# Shaping a minibinder against bis(5'-nucleosyl)-tetraphosphatase

A protein surface rich in charged side chains is already well served by water. A binder has to find nonpolar area to cover there while compensating for any polar groups it buries. That is the problem posed by this target, bis(5'-nucleosyl)-tetraphosphatase [asymmetrical] from Bacteria candidate phyla.

Target sequence: MQYSYGIIPFLKEKSGYNVLLVQHIGGHWSFPKGRMEPQETPLQTAKREVFEETGLTDITVFPNVYFDHYYSFFDREGGLINKRVGFFVGEVYDDTVVLQKAELRNFCWKSVENALRLLTFESDKNILQKAYVHFVKH

Starting minibinder, 63 residues: MTDEEIKELAKALAEIFKDKYTIGEVFKMYQDQSEKVKKNPELSKILAKLFKELIKELKKLKQ

Co-folded model of the target and the binder:
Amino acid sequence: MQYSYGIIPFLKEKSGYNVLLVQHIGGHWSFPKGRMEPQETPLQTAKREVFEETGLTDITVFPNVYFDHYYSFFDREGGLINKRVGFFVGEVYDDTVVLQKAELRNFCWKSVENALRLLTFESDKNILQKAYVHFVKH
Amino acid sequence: MTDEEIKELAKALAEIFKDKYTIGEVFKMYQDQSEKVKKNPELSKILAKLFKELIKELKKLKQ
Repeated sequence: MQYSYGIIPFLKEKSGYNVLLVQHIGGHWSFPKGRMEPQETPLQTAKREVFEETGLTDITVFPNVYFDHYYSFFDREGGLINKRVGFFVGEVYDDTVVLQKAELRNFCWKSVENALRLLTFESDKNILQKAYVHFVKH
Repeated sequence: MTDEEIKELAKALAEIFKDKYTIGEVFKMYQDQSEKVKKNPELSKILAKLFKELIKELKKLKQ
């Protein structure tokens, strides 16, 4: 089982919120996330990977809002790979991004509406809709 | 410090840390030090750049 964790980072604007999207080298748009290191919790992984990929550090993570997604695929050798991807919801207060160019091609801050159009995968769109509902209630 | 000086320091620290600390422990160190220097913006920027490079280098060495 492979574990990856990230944070959906919301930034308050005058009339709403923007969310950070990152573009992977392969071209797809998603939220910042990465693989769990030994002896890390999911939350520790999420904070560290967001820091590595974007430089964001001052994040208020909401402990009652997170989403898991499971999927499986076969690798090149025909071996079964099971993967769990989880996202916490967080608020950030500074929009300065220092992108990790080895893995990421680009980034942007978008309104939730525009982020839903830009996200590549339907699962990420579903997660963003749920995350935003919980974020604005609290 | 220049960005190149930060990268060279990160490489040296990674060689020292690679057999002593996990990546998670190193990030915890960053969080603790960041809190101590949060009132000094210039030092905070240098610290963030340093630890970002340090974790990058540690991942290379642990491969």

Every effect reported here rests on a computed assessment of a predicted interface, so neither structures nor outcomes are measured. Each candidate carries one or two swaps and is compared with the reference, the best design so far. The first reference is the starting design, which has no reliable placement on the target.

## Binder helices 2 and 3

Candidate 1 combines F27L in helix 2 with K59L in helix 3. The predicted effect on binding is a reduction. Neither design docks convincingly, so contacts cannot explain the loss.

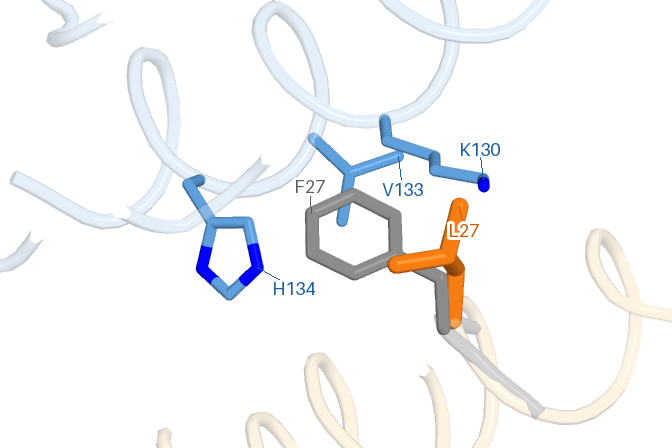
F27L near target Lys130, Val133 and His134, with the old binder laid onto the new pose, the old side chain gray, the new one orange and target residues blue. Throughout, dashed lines are the polar contacts of just the one model drawn; some don't hold up in repeat predictions, and the text doesn't count them.

Candidate 2, I55F in helix 3, is computed to be unfavorable for binding. A branched aliphatic side chain gives way to a larger ring, but placement remains uncertain and offers no structural explanation.

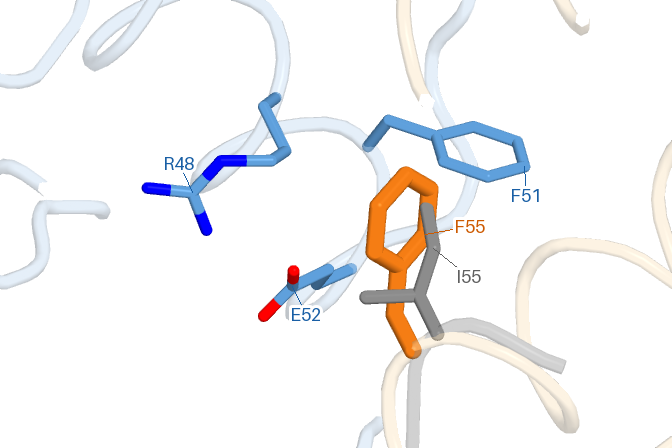
I55F with target Arg48, Phe51 and Glu52.

Carrying I23Y in helix 2, candidate 3 has a predicted interaction about as strong as the reference's. The tyrosine lies against target Glu52, whereas the isoleucine has no dependable partner. This contact brings no clear gain, and the starting design stays.

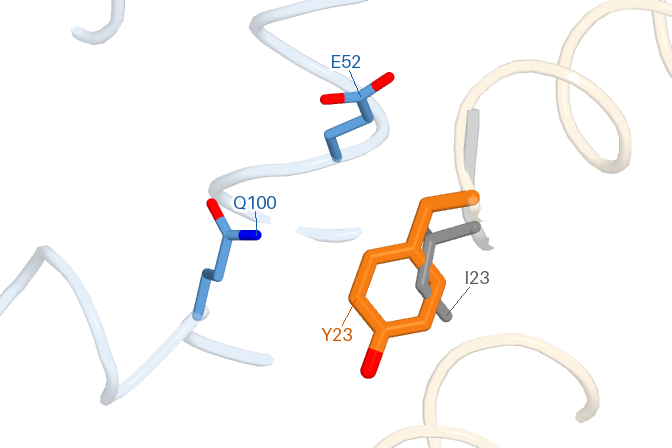
I23Y with target Glu52 and Gln100, the old binder superposed on the new pose.

Candidate 4 pairs G24L in helix 2 with K52M in helix 3. The modelled effect is a large improvement. The binder now takes a defined position, with Leu24 against target Glu40 and Gln44, and Met52 against target Phe51, Gly55 and Val98.

Leucine supplies packing surface that glycine lacks and generally suits a helix better. Methionine offers a flexible, uncharged chain to a largely nonpolar patch, where burying lysine would probably be costly. Either swap could drive the gain, and both pass into the new reference.

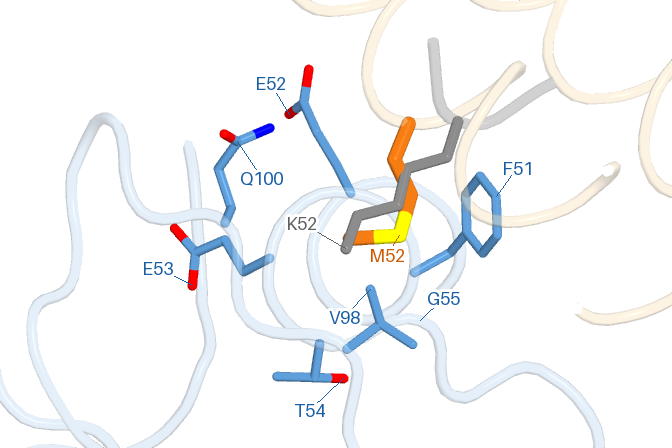
K52M among target residues including Phe51, Thr54, Gly55 and Val98.

## Around target Glu40 and Gln44

Candidate 5, L24N with K59L, is predicted to be strongly unfavorable. In the reference, binder Leu24 meets target Glu40 and Gln44, while binder Lys59 forms salt bridges with target Glu49 and Glu52, despite the nearby positive charge of target Arg48. Asparagine makes the first position polar, and leucine removes the charge from the second. The binder loses its defined placement, possibly through both changes.

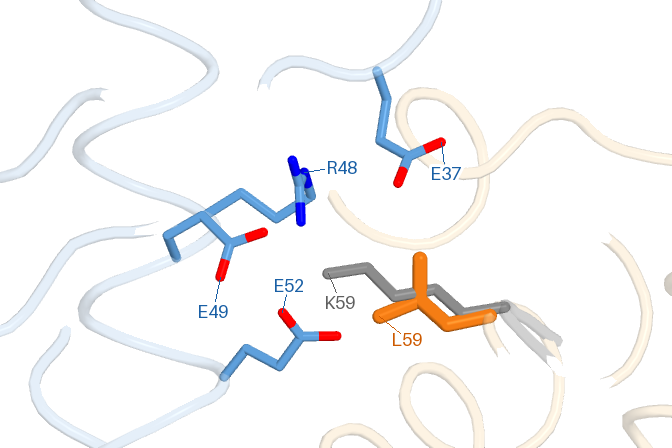
K59L with target Glu37, Arg48, Glu49 and Glu52, the variant superposed on the earlier pose.

With L24A alone, candidate 6 is expected to bind more weakly than the reference. Alanine still reaches target Glu40 but not Gln44. Elsewhere, binder Tyr30 loses target Thr57 and binder Lys49 loses target Val98. Leucine's length probably helps seat the binder, since even polar target side chains offer methylene groups to pack against. Leu24 stays.

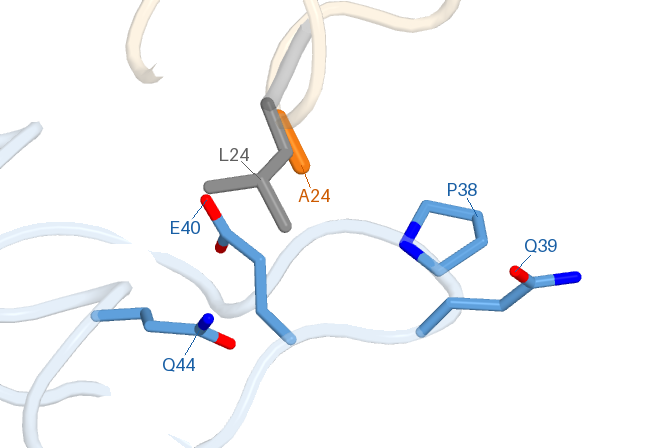
L24A with target Pro38, Gln39, Glu40 and Gln44.

## Around target Phe51

Candidate 7 makes two swaps in helix 2, F27L and Y30V. The computed effect on binding is a large reduction. In the reference, binder Phe27 rests against target Lys47, Arg48 and Phe51, and binder Tyr30 against target Phe51 and Thr57. With smaller aliphatic groups at both positions, no reliable docking remains. Lost aromatic packing is a plausible cause, though the two contributions cannot be separated.

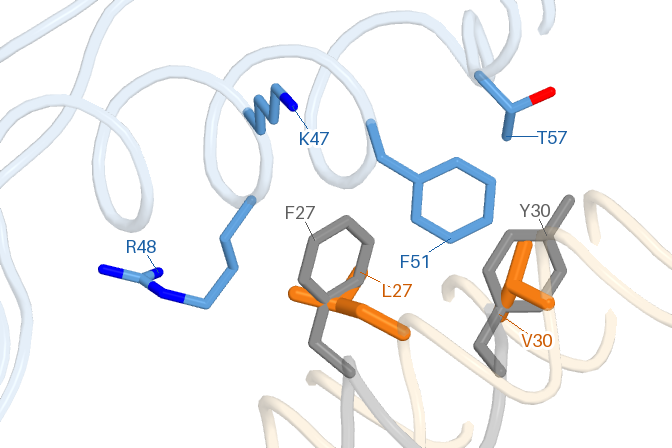
F27L and Y30V with target Lys47, Arg48, Phe51 and Thr57.

Candidate 8, F27H, is strongly unfavorable for predicted binding. Histidine hydrogen-bonds to the backbone of target Phe51 and contacts target Phe51, Gly55 and Val98, but gives up target Lys47 and Arg48. The hydrogen bond apparently cannot replace a larger, nonpolar ring lying along those two long side chains. Phe27 is kept.

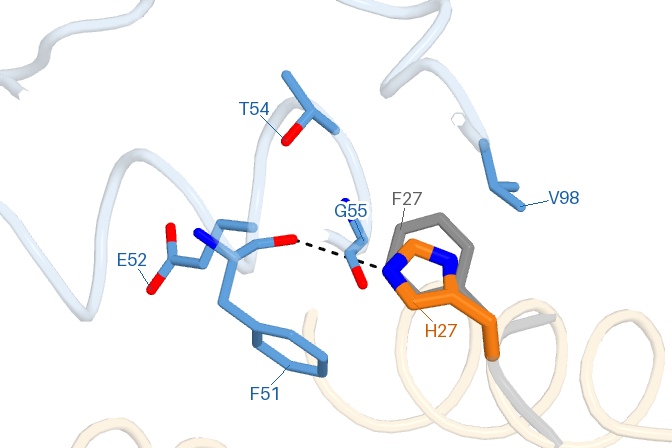
F27H with target Phe51, Gly55, Val98 and neighbors, the old binder superposed on the new pose.

Carrying A48T and F51E in helix 3, candidate 9 forms a far weaker modelled interaction than the reference. Before the swaps, the binder's own Phe51 packs against target Phe51, which binder Ala48 only grazes. Afterward the placement is uncertain. Putting a carboxylate against a nonpolar ring is likely costly, although threonine, a poorer helix former than alanine, may contribute.

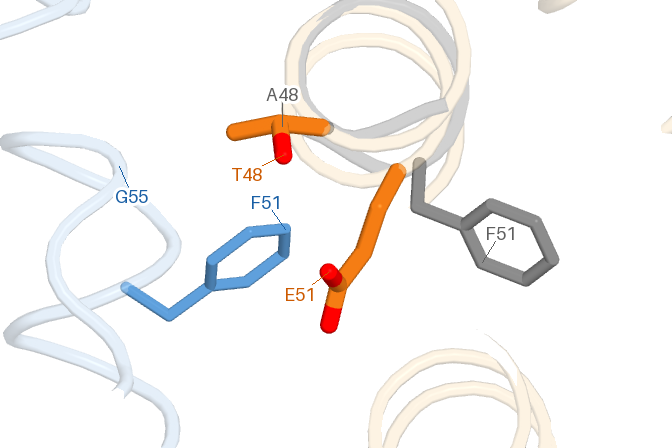
F51E and A48T with target Phe51 and Gly55, the variant superposed on the earlier pose.

Candidate 10 introduces Y30H, and the predicted effect is neutral. Histidine keeps tyrosine's contacts with target Phe51 and Thr57, and binder Lys59 gains a salt bridge to target Glu37. Position 30 seems to accept a small polar ring more readily than position 27 does. Without a clear gain, Tyr30 remains.

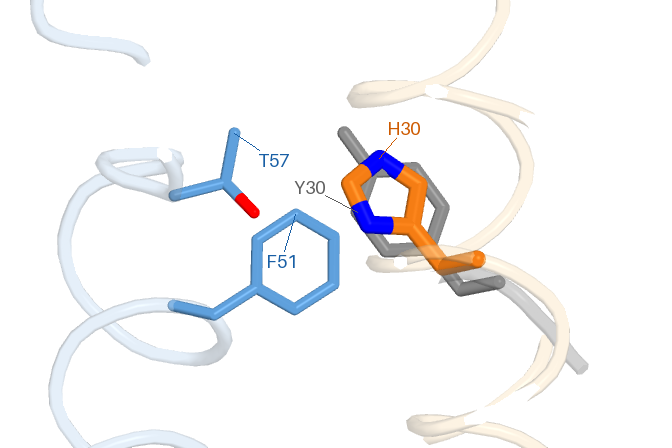
Y30H with target Phe51 and Thr57.

Candidate 11, F27L with E53D, is computed to be strongly unfavorable. In the reference, binder Glu53 only brushes target Gln100, whereas Phe27 lies across target Lys47, Arg48 and Phe51. The variant has no settled position. Every candidate that replaces Phe27 has fared worse, which points toward the lost ring, but E53D is not tested alone.

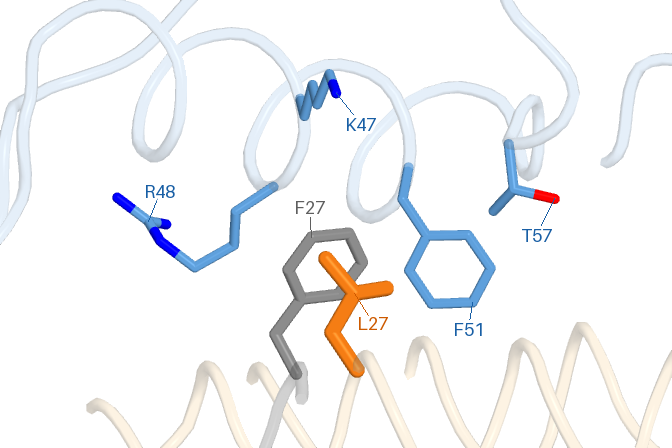
F27L with target Lys47, Arg48, Phe51 and Thr57.

## The target's flanking loops

With E53D and K56E in helix 3, candidate 12 is expected to bind far more weakly than the reference. Binder Glu53 and Lys56 both start in light contact with target Gln100, and Lys56 also skims target Ala102. In the variant the binder sits differently: its Asp53 has no consistent partner, and its Glu56 meets target Thr57 and Asp58, hydrogen-bonding to the latter's backbone. The charge reversal may encourage this poorer arrangement, as may aspartate's low helix propensity.

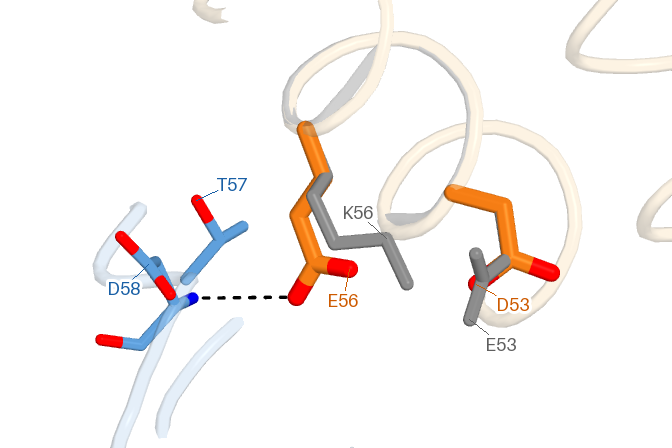
K56E and E53D with target Thr57 and Asp58, the old binder superposed on the new pose.

Candidate 13 introduces I23S. The predicted effect on binding is an improvement. Isoleucine packs against target Glu37 and Arg48, while serine instead forms a hydrogen bond with Glu37. A small hydroxyl-bearing side chain probably suits this charged edge better than a hydrocarbon does. The bulky Tyr23 brought no gain, though in a design without a settled position to start from. Ser23 joins the reference.

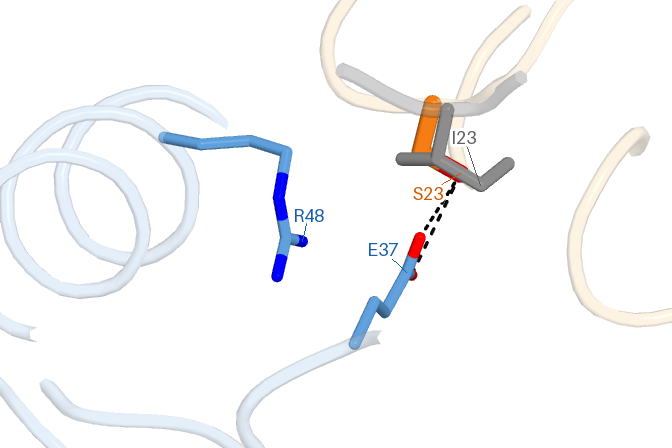
I23S with target Glu37 and Arg48.

Candidate 14, A48K with E53Q, is modelled as favorable. Where binder Ala48 hardly reaches target Phe51, Lys48 lies against target Phe51 and Gly55 and hydrogen-bonds to the Gly55 backbone. Binder Gln53, like the glutamate before it, just brushes target Gln100, and binder Tyr30 loses target Thr57.

Lysine's hydrocarbon stem and polar tip offer a plausible explanation, but removing a negative charge near a glutamate-rich surface could also help. Both swaps are carried forward.

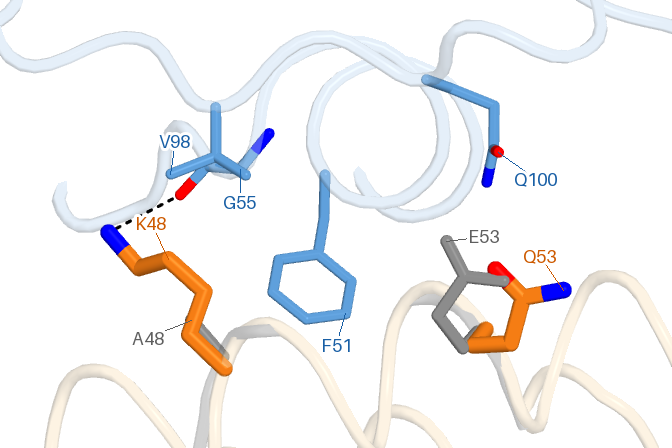
A48K and E53Q with target Phe51, Gly55, Val98 and Gln100.

Carrying Y30M and Q53E, candidate 15 has a far weaker predicted interaction than the reference. Methionine keeps the contact with target Phe51 and adds Thr57, while position 53 still grazes target Gln100. However, binder Met52 loses target Thr54 and binder Lys56 loses target Gln100. The missing ring, the restored charge or both may disturb how helix 3 sits.

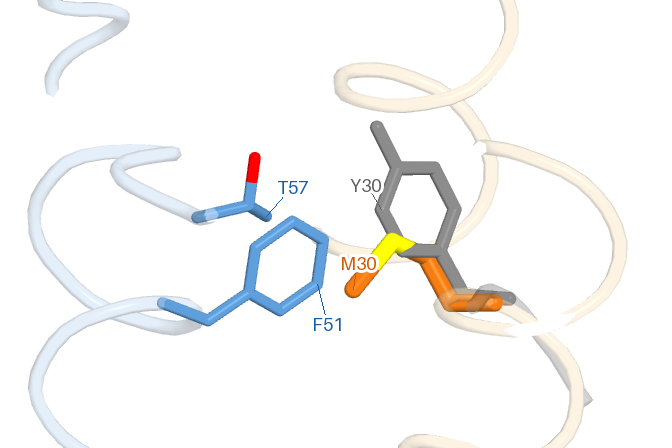
Y30M with target Phe51 and Thr57.

## The C-terminal stretch of helix 3

Candidate 16 combines I55L and K56V, with a neutral computed effect. Leucine preserves isoleucine's packing against target Phe51 and Glu52. Valine keeps lysine's contact with target Gln100 but not Ala102. This suggests that a positive charge at position 56 is dispensable, at least alongside Leu55. Neither swap is kept.

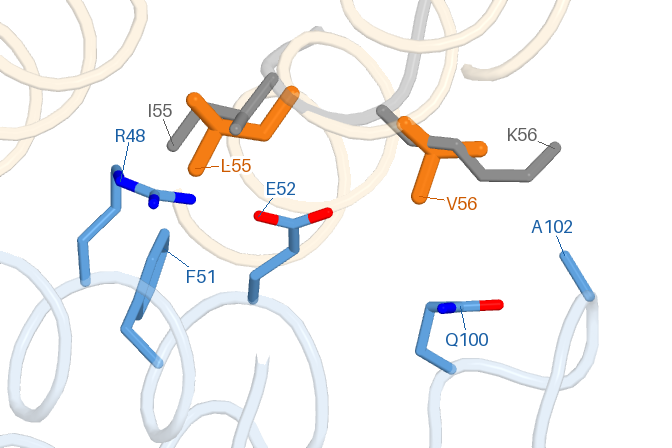
I55L and K56V with target Arg48, Phe51, Glu52, Gln100 and Ala102.

Candidate 17, Y30W with I55M, is predicted to be unfavorable. Both positions keep their partners, with tryptophan adding target Thr57 and methionine adding target Arg48. Meanwhile binder Lys49 loses target Val98, and binder Lys59 no longer packs against target Glu52. The longer reach of the new side chains may come at the expense of fit elsewhere.

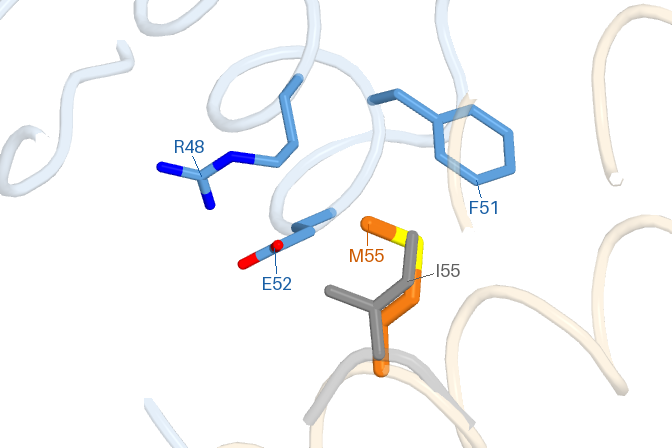
I55M with target Arg48, Phe51 and Glu52.

With K62R, candidate 18 roughly matches the reference in expected binding. Lysine has no lasting target contact, and arginine only skims target Glu37. The position appears too peripheral for this conservative swap to matter, and Lys62 stays.

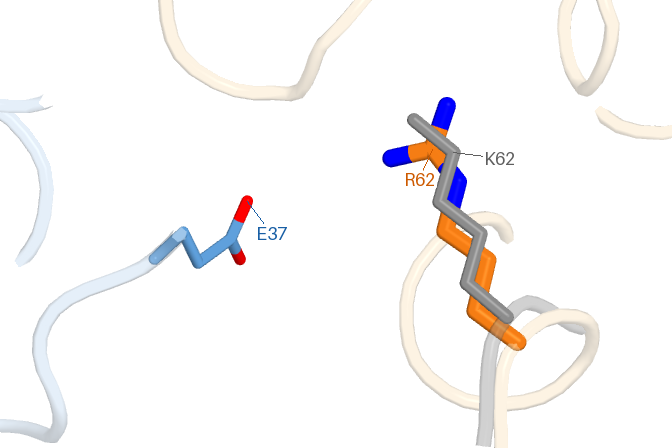
K62R with target Glu37.

## The whole interface

The best design is candidate 14, carrying I23S, G24L, A48K, K52M and E53Q. Its interface is confidently modelled, and its predicted binding is far better than that of the start.

Final sequence: MTDEEIKELAKALAEIFKDKYTSLEVFKMYQDQSEKVKKNPELSKILKKLFMQLIKELKKLKQ

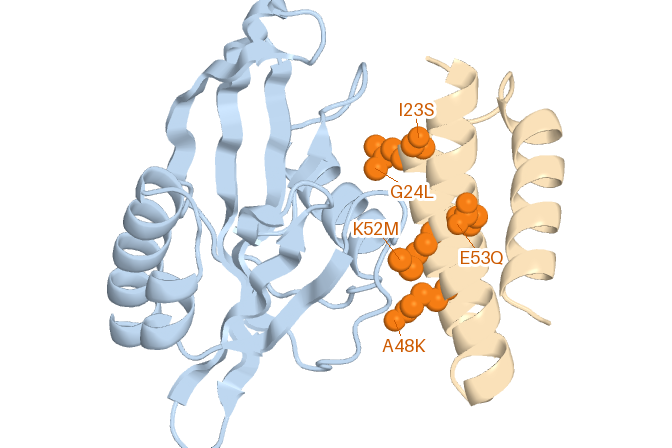
The final complex, with the target pale blue, the binder pale orange and side chains that differ from the start as orange spheres.

The predictions favor a binder that surrounds target Phe51 with aromatic and aliphatic side chains, here Phe27, Tyr30, Phe51, Met52 and Ile55. Binder position 27 does best with phenylalanine, while 30 tolerates histidine and 55 appears to tolerate leucine. Met52 extends this cluster toward target Val98, and leucine at 24 covers target Glu40 and Gln44 better than alanine does.

At the rim, they favor polar groups with specific partners: binder Ser23 for target Glu37, binder Lys48 for the backbone of target Gly55 (introduced together with a neutral Gln53), and binder Lys59 for target Glu49 and Glu52.

They disfavor shortening Leu24 or replacing Phe27. On the less direct evidence of paired swaps, they also disfavor acidic residues at binder positions 51, 53 and 56, and nonaromatic or oversized side chains at 30. An added contact is worth little in these models when it displaces packing that is already there.